The target was a MobA-like NTP transferase domain-containing protein from Acidianus, possibly a single domain of it: MAGGKGSRLGTSYKPVINICGKPMILWIYDTIRQIVYERNIYIATLRIHNLLPILYKFFSERNFVFTSGIGYEYDILEAVRRVGFPVIVLPSDTPFVSLEDLLYLIFSCKSAICNLITKSKYVGISFWQSLNINDYSNIESRKEIINVNTEEDIITAINQCKRGNFEKNSNTLPI

The starting binder was a 113-residue nanobody (VHH): DVQLVESGGGLVQPGGSLRLSCAASESDFSGYAMAWYRQGPGEQRELVAVITIKGKLFYADSVKGRFTISRDNAKNMVYLLMSNLRPEDTAVYYCNRLLAGPWGQGTQVTVSS

Here is the predicted structure of the unmutated complex.
């Protein structure tokens, strides 16, 4: 069994908003490619999504899994069925999730599905070992994870970049 | 088509040390994060240590400070140096690419007085 991974895109332009010199989705991609081989990273999105021409500038067509767009949870289920298990699911709107928290999720997961939470809130990151949706647990992140949804969230994300740890340590893949 | 051959296990007293080795046949070995897992009797396989593609190291809390993972990309080798071993470290130890199967046969580590 080969390990696999999916990244789910929303229906907005949010995934390609530039944060500190890089589209938001590429922050996630550059983090996860440290632990997952690039050919095993998949982008889950709509077949007719307005962002596809932009996304094709960054990703090969073979990296895509096209979903129905019914909703985030349904699109995840559709994507993980196609990609297979084990798989880690990441939204595009957590650009600065740490590799440490992703590995903590994987190390700590004893259920079929484990959700990463921060301050008791779901952030959209989950680890799937099987389709047993009734066997799940929540794992609190060690660091605060920010979902970028509003203009205030963008300002917060930029301030994290300016405090420097991510920018200094992520010096290999400017876009 | 990946073959993984673990070795270096054995019987050791509490407080002892062992060095596990893993030979991988993967031609693109340097492109993978590598991991050690272990499975005790009647238990689920658990992740013990990870070495990333760029050489960053991560450990399960239960082994942190006692175990050291390393890799040699030129030889397609992964190592686990285990120090200050405890009876609860008794398990079959497996190496693999992170989040992958299939599995090798593993190497038995037994910590017993």
């Amino acid at each position: 069994m080969a390990g696999g991974k999916g990244s789910r895109l929303g229906t907005s332009y949010k995934p390609v908003i530039n944060i500190c010199g890089k589209p938001m989705i590429l922050w996630i991609y550059d983090t996860i490619r440290q632990i997952v081989y690039e050919r095993n990273i998949y982008i889950a999105t709509l077949r007719i999504h307005n962002l596809l021409p932009i996304l094709y500038k960054f990703f090969s067509e073979r990296n895509f899994v096209f979903t129905s767009g019914i909703g985030y949870e349904y699109d995840i289920l559709e994507a993980v069925r196609r990609v297979g298990f084990p798989v880690i699911v990441l939204p595009s709107d957590t650009p600065f999730v740490s590799l440490e928290d992703l590995l903590y999720l994987i190390f700590s997961c004893k259920s079929a599905i484990c959700n990463l939470i921060t301050k008791s809130k779901y952030v959209g990151i989950s680890f799937w070992q099987s389709l047993n949706i009734n066997d799940y647990s929540n794992i609190e992140s060690r660091k605060e994870i920010i979902n970028v949804n509003t203009e205030e969230d963008i300002i917060t994300a930029i301030n994290q970049c300016k405090r420097g740890n991510f920018e200094k340590n992520s010096n290999t893949l400017p876009i | 088509d990946v073959q993984l051959v673990e070795s270096g296990g054995g019987l050791v007293q509490p407080g002892g040390s062992l060095r596990l080795s893993c030979a991988a046949s993967e031609s693109d070995f340097s492109g993978y994060a590598m991991a050690w897992y272990r499975q005790g009797p009647g238990e689920q396989r658990e992740l013990v240590a990870v070495i990333t593609i760029k050489g960053k190291l991560f450990y399960a809390d239960s082994v942190k400070g006692r175990f050291t993972i390393s890799r040699d990309n030129a030889k397609n080798m992964v190592y686990l140096l285990m120090s200050n071993l405890r009876p609860e470290d008794t398990a079959v130890y497996y190496c693999n690419r992170l989040l992958a199967g299939p599995w090798g046969q593993g190497t038995q580590v037994t910590v017993s007085s």

The site combined a hydrophobic surface (the target's Ile35, Pro86, Leu99, Leu103, Ile106, Phe107 and Phe127) with more polar neighbors such as Gln34, Tyr37 and Glu100. The binder's CDR1 lay against Ile35 and Tyr37, while CDR2 reached Gln34 and the helix running from Leu99 to Phe107. CDR3 touched Ile35, Pro86, Ile106 and Phe127. The framework added nonpolar contact with Ile106 and Phe107, and salt bridges to Lys110 and Arg142.

All structures and outcomes here came from model predictions, not experiments. Residues were numbered sequentially along each chain, not by an antibody scheme. Each candidate was made by editing the incumbent, the best binder so far, and was compared with it.

## Candidate 1

Phenylalanine in place of Ile53 with glycine in place of Lys56, both in CDR2, produced far looser predicted binding. Phe53 still touched the target's Gln34 but lacked the backbone hydrogen bond that Ile53 had made to it. Gly56, having no side chain, gave up the salt bridge to the target's Glu100. Either loss could have mattered, and the starting design remained the incumbent.

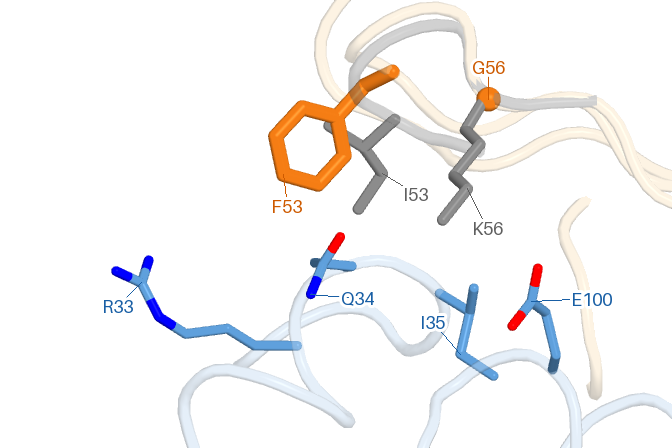
Phenylalanine in place of Ile53 and glycine in place of Lys56, with old side chains in gray, new in orange, and the target's Arg33, Gln34, Ile35 and Glu100 in blue. These views use one predicted model apiece and draw its polar contacts as dashes; a bond that most other predictions lack is treated as absent in the text.

## Candidate 2

Threonine in place of Val50 with leucine in place of Phe58 seemed highly unfavorable to predicted binding. The complex could not be modelled reliably, leaving no new contacts to inspect. Both original CDR2 residues had rested against the target's Leu103 and Phe107, and Phe58 also reached Leu99 and Glu100. Threonine resembles valine in shape, but its hydroxyl may have suited this greasy surface poorly. Neither edit was kept.

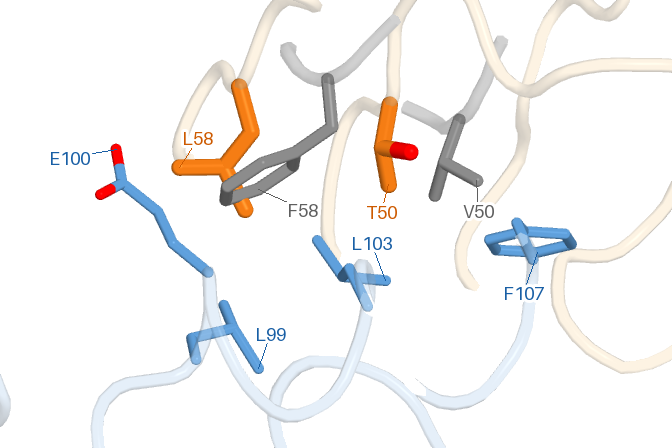
Threonine in place of Val50 and leucine in place of Phe58, beside the target's Leu99, Glu100, Leu103 and Phe107.

## Candidate 3

Were the binder to take on glutamate in place of Gly101, the predicted result would be an improvement in binding. Neither residue at this CDR3 position made a lasting contact with the target, so the contacts did not explain the gain. An effect on loop shape or overall charge was possible. This candidate became the incumbent.

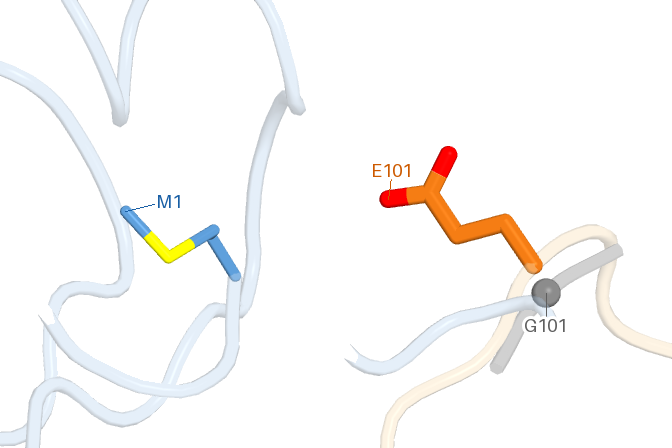
Glutamate in place of Gly101, shown with the target's Met1.

## Candidate 4

Under histidine in place of Gly31 and isoleucine in place of Leu99, the modelled interface became weaker. In CDR1, His31 leaned on the target's Tyr37, which glycine had only grazed, and the binder's Asp28 gained a salt bridge to Arg39. In CDR3, Ile99 kept leucine's partners, Pro86, Ile106 and Phe127. The binder's Phe58, however, lost touch with Phe107, which may have outweighed the gains. Both edits were dropped.

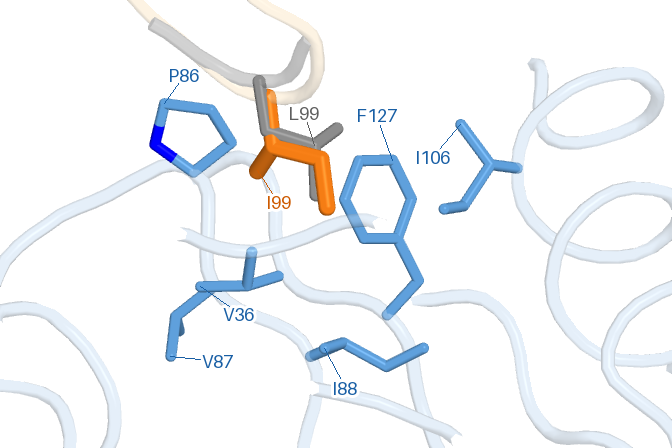
Isoleucine in place of the binder's Leu99, among target residues including Pro86, Ile88, Ile106 and Phe127.

## Candidate 5

The variant with lysine in place of Gly31 and arginine in place of Lys56 was predicted to be a better binder than the incumbent. Lys31 lay against the target's Tyr37, where its long methylene chain could cover the ring. Lys56 no longer held a steady contact in the incumbent's model, and Arg56 restored the salt bridge to the target's Glu100, perhaps through its longer reach. Their contributions could not be separated, and both edits were carried forward.

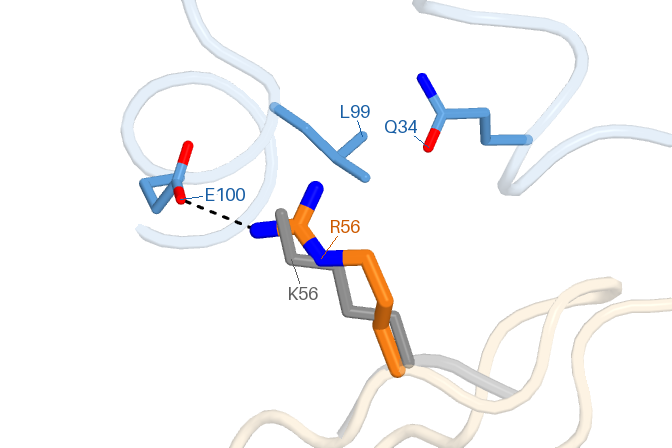
Arginine in place of Lys56, near the target's Gln34, Leu99 and Glu100.

## Candidate 6

Introduced together, tyrosine in place of Lys54 and asparagine in place of Leu98 severely compromised predicted affinity. No dependable binding arrangement emerged. Lys54 in CDR2 had made no persistent contact, whereas Leu98 in CDR3 had pressed against the target's Ile35. A polar amide at that hydrophobic contact was the likelier cause. The incumbent stood.

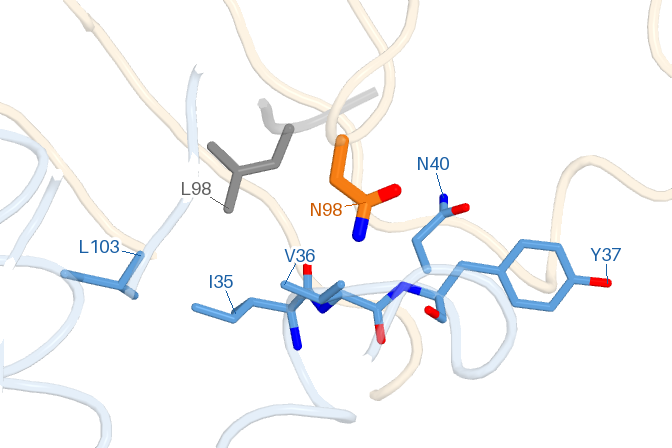
Asparagine in place of Leu98, with the variant laid onto the earlier design's pose near the target's Ile35, Val36, Tyr37 and Leu103.

## Candidate 7

Tyrosine in place of both Lys31 and Val50 produced much looser predicted binding than the incumbent's. The binder's position on the target became uncertain. Lys31 had covered the target's Tyr37, and Val50 had sat against Leu103 and Phe107. A large phenolic ring may not have fitted the space that valine filled, though the CDR1 edit could also have contributed. Both were discarded.

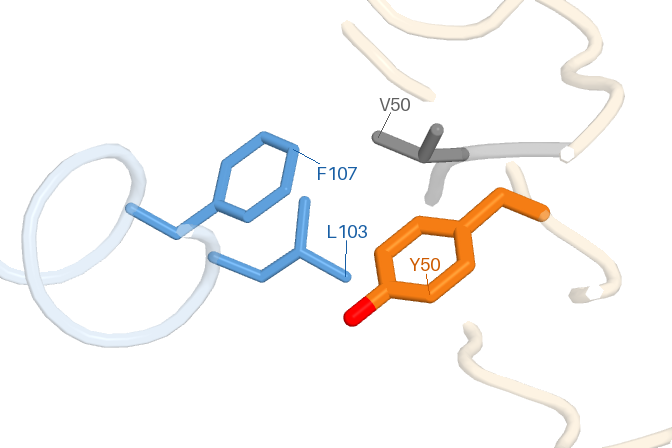
Tyrosine in place of Val50, next to the target's Leu103 and Phe107.

## Candidate 8

Tyrosine in place of Lys54 with aspartate in place of Gly55 seemed about inconsequential for predicted binding. Tyr54 picked up contact with the target's Gln34, Asp55 stayed as uninvolved as glycine had been, and the binder's Thr52 slipped away from Ile35. Since Tyr54 was tolerated here, Asn98 looked more responsible for the result in candidate 6. The incumbent was retained.

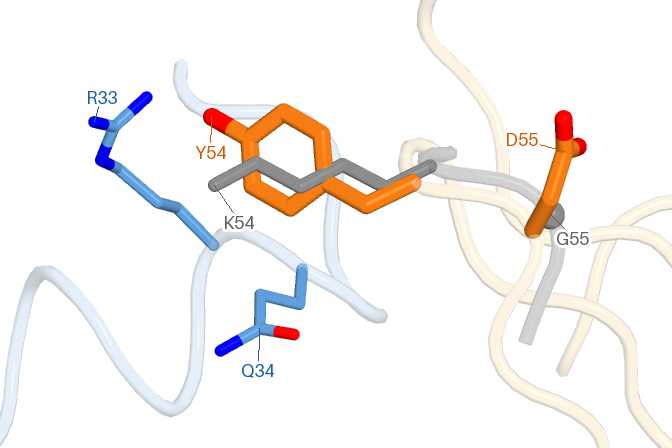
Tyrosine in place of Lys54 and aspartate in place of Gly55, near the target's Arg33 and Gln34.

## Candidate 9

With phenylalanine in place of the binder's Leu99, the predicted result was a loss of binding. The ring kept the target's Pro86, Ile106 and Phe127 as partners and also reached Val36. This edit came alone, so the wider contact was evidently no advantage; a rigid ring may have fitted the pocket less comfortably than an aliphatic chain. Leucine stayed.

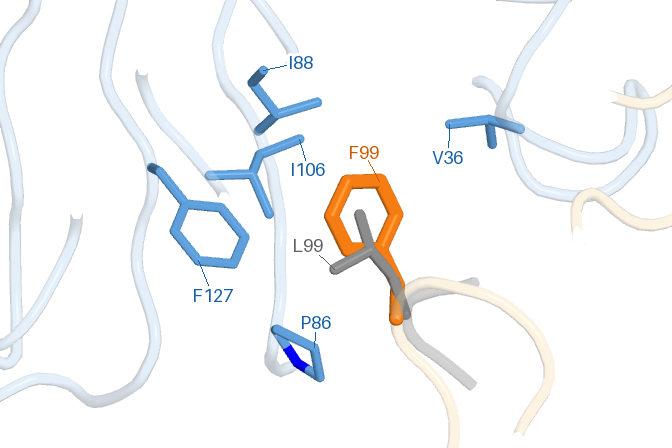
Phenylalanine in place of the binder's Leu99, with the target's Val36, Pro86, Ile88, Ile106 and Phe127.

## Candidate 10

Under methionine in place of Asp28 and tryptophan in place of Lys31, the interface was computed to be weaker. Asp28 had both touched and hydrogen-bonded to the target's Tyr37, but Met28, lacking a carboxylate, only brushed it. Trp31 maintained lysine's contact with that tyrosine, while the binder's Thr52 lost Ile35. The missing hydrogen bond was a plausible cause, and neither edit survived.

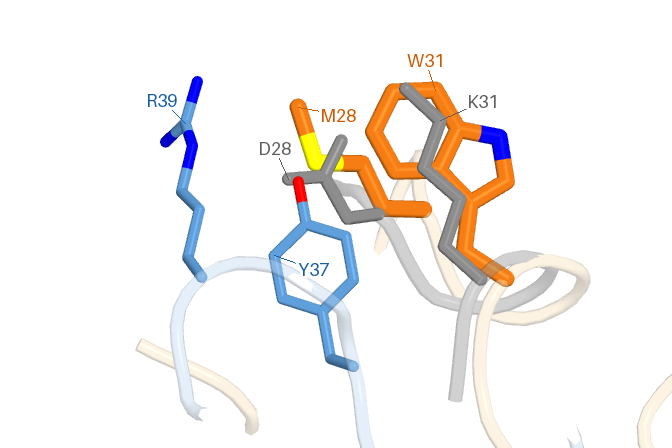
Methionine in place of Asp28 and tryptophan in place of Lys31, beside the target's Tyr37 and Arg39.

## Candidate 11

The variant with leucine in place of Phe58 and tyrosine in place of Leu98 was a far worse predicted binder than the incumbent. Its model gave no trustworthy placement. The edits altered two hydrophobic contacts at once, Phe58 on the target's Leu99-to-Phe107 helix and Leu98 on Ile35. Leu58 had now appeared in two large losses, but never alone, so its role remained unclear. The incumbent was unchanged.

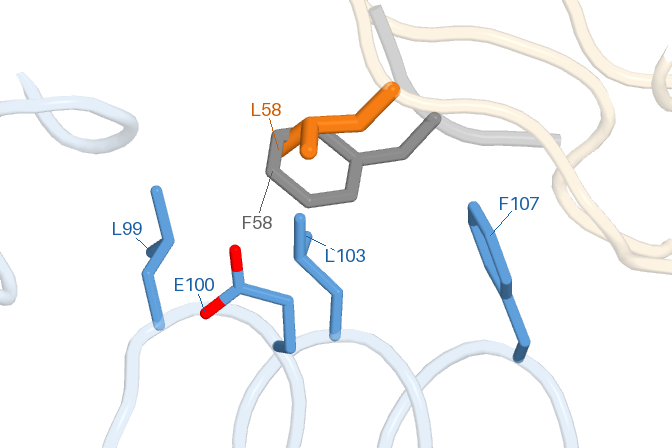
Leucine in place of Phe58, alongside the target's Leu99, Glu100, Leu103 and Phe107.

## Candidate 12

Introduced into CDR2, asparagine in place of Ile53 and alanine in place of Phe58 improved predicted affinity. Asn53 preserved isoleucine's contact and backbone hydrogen bond with the target's Gln34, and its amide added hydrogen bonds to the backbone of Arg33 and Gln34. Ala58 kept Phe107 but exchanged Leu99, Glu100 and Leu103 for Leu173 and Ile175 in the target's C-terminal tail.

Nearby, the binder's Leu57 formed a backbone hydrogen bond with the target's Asn171, and Arg56 settled against Leu173. Salt bridges from the binder's Arg56 to Glu100 and Asp61 to Arg142 disappeared. Alanine may have left room for the tail that phenylalanine and leucine did not, though neither edit was tested alone. Both entered the new incumbent.

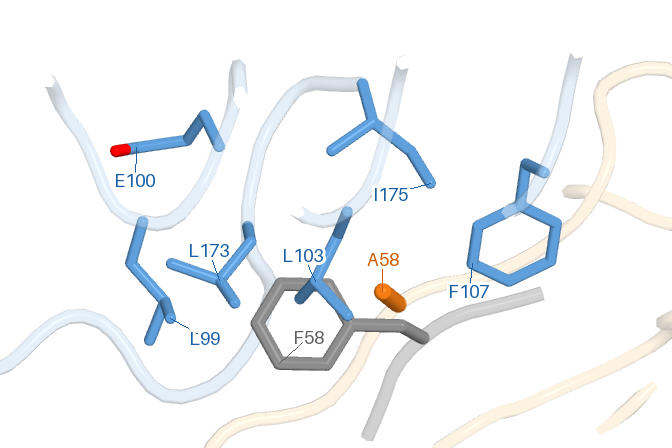
Alanine in place of Phe58, with target residues including Leu103, Phe107, Leu173 and Ile175.

## Candidate 13

Glutamate in place of Asp28 with tryptophan in place of Leu98 produced far looser predicted binding. The model could not place the binder with confidence. Asp28 had been hydrogen-bonded to the target's Tyr37 and salt-bridged to Arg39, a geometry that the longer glutamate might have missed despite its equal charge. Tryptophan may also have crowded Leu98's spot on the target's Ile35. Both edits were set aside.

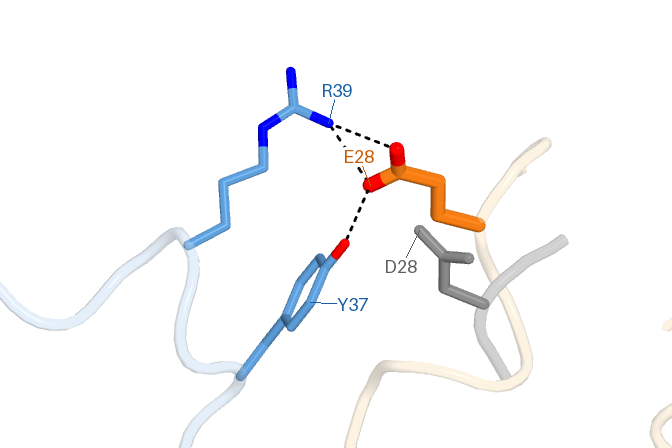
Glutamate in place of Asp28, near the target's Tyr37 and Arg39.

## Candidate 14

Glycine in place of Ala33 with isoleucine in place of Thr52 seemed strongly unfavorable to predicted binding. No well-defined complex resulted. Ala33 in CDR1 and Thr52 in CDR2 had both touched the target's Ile35. Removing a methyl group from one and enlarging the other may have spoiled a close fit around it. The incumbent held.

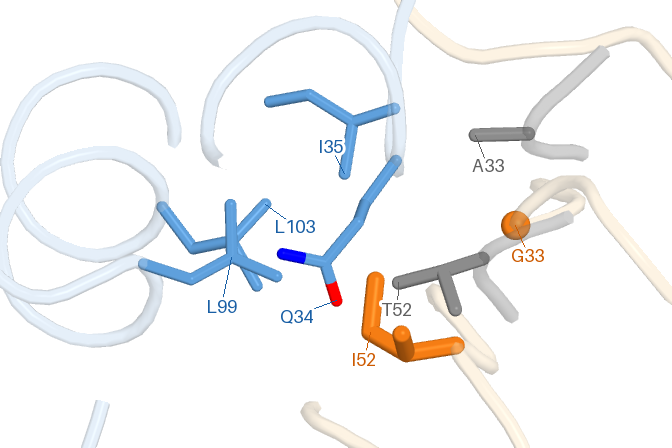
Glycine in place of Ala33 and isoleucine in place of Thr52, with the target's Gln34, Ile35, Leu99 and Leu103.

## Candidate 15

With valine in place of Leu57 and isoleucine in place of Leu99, the predicted result was essentially no change in binding. Val57 traded side-chain contact with the target's Asn171 for Thr172 but kept the backbone hydrogen bonds to Asn171 and Leu173, which need no particular side chain. Ile99 added the target's Ile88 to leucine's partners, and the binder's Leu98 gained Ile106. Meanwhile the binder's Ala58 and Tyr59 lost Leu173 and Thr172, respectively. Gains and losses may have cancelled, and neither edit was adopted.

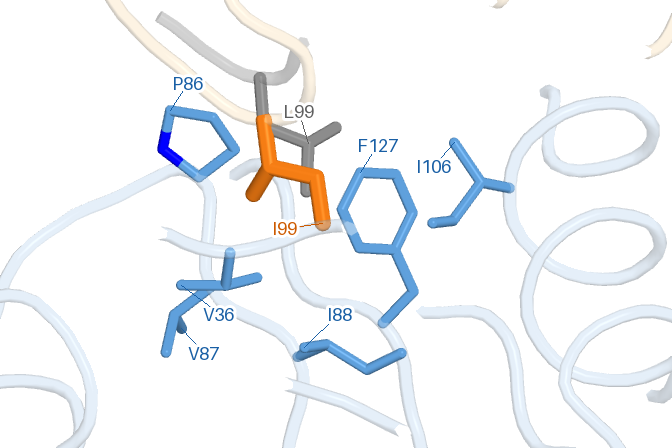
Isoleucine in place of the binder's Leu99, shown with target residues including Pro86, Ile88, Ile106 and Phe127.

## Candidate 16

Under isoleucine in place of Val50 and arginine in place of Lys54, the modelled interface became weaker. Ile50 touched the target's Phe107 just as valine had. Arg54 lay more fully against Gln34 than lysine had, but brought its positive charge close to the target's Arg33. Repulsion there, or extra bulk at binder position 50, could have explained the decline. Both edits were dropped.

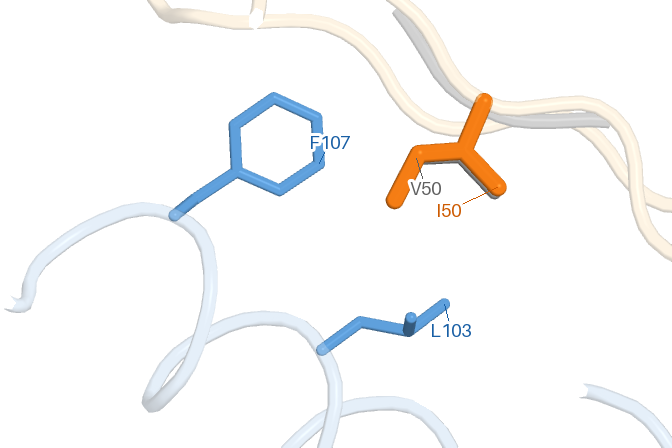
Isoleucine in place of Val50, beside the target's Leu103 and Phe107.

## The resulting design

Candidate 12 was the best overall, with a confidently modelled interface and far better predicted binding than the start. It had accumulated Lys31, Asn53, Arg56, Ala58 and Glu101.

Its sequence was: DVQLVESGGGLVQPGGSLRLSCAASESDFSKYAMAWYRQGPGEQRELVAVITNKGRLAYADSVKGRFTISRDNAKNMVYLLMSNLRPEDTAVYYCNRLLAEPWGQGTQVTVSS

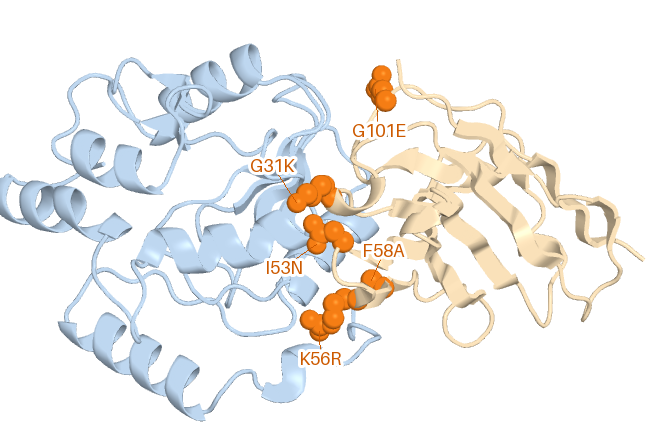
The whole final complex, with the target in pale blue, the binder in pale orange, and side chains that differ from the start as orange spheres.

## What the predictions favored

The predictions favored modestly sized, mostly nonpolar side chains against the target's hydrophobic surface. The binder's Ala33, Thr52 and Leu98 met Ile35; its Leu47, Val50, Ala58 and Ala60 covered Phe107; and its Leu99 sat among Pro86, Ile106 and Phe127. Every candidate that made position 50 or 98 larger or more polar lost predicted binding, although each carried a second edit. At position 99, phenylalanine was unfavorable by itself, and isoleucine brought no clear benefit.

Around that core, the predictions favored short polar side chains: the binder's Asp28 for the target's Tyr37 and Arg39, and Asn53 for the backbone of Arg33 and Gln34. Lysine at binder position 31 accompanied a gain, whereas aromatic residues there appeared only in paired edits that lost ground. Arginine at position 54, near the target's Arg33, looked worth avoiding.

The best model also held the target's tail, from Ser170 to Ile175, using the binder's Arg56, the backbone of residue 57, a small Ala58, Tyr59 and framework Lys64. That arrangement was favored even at the cost of salt bridges. Glu101 was favored too, for reasons the contacts did not reveal.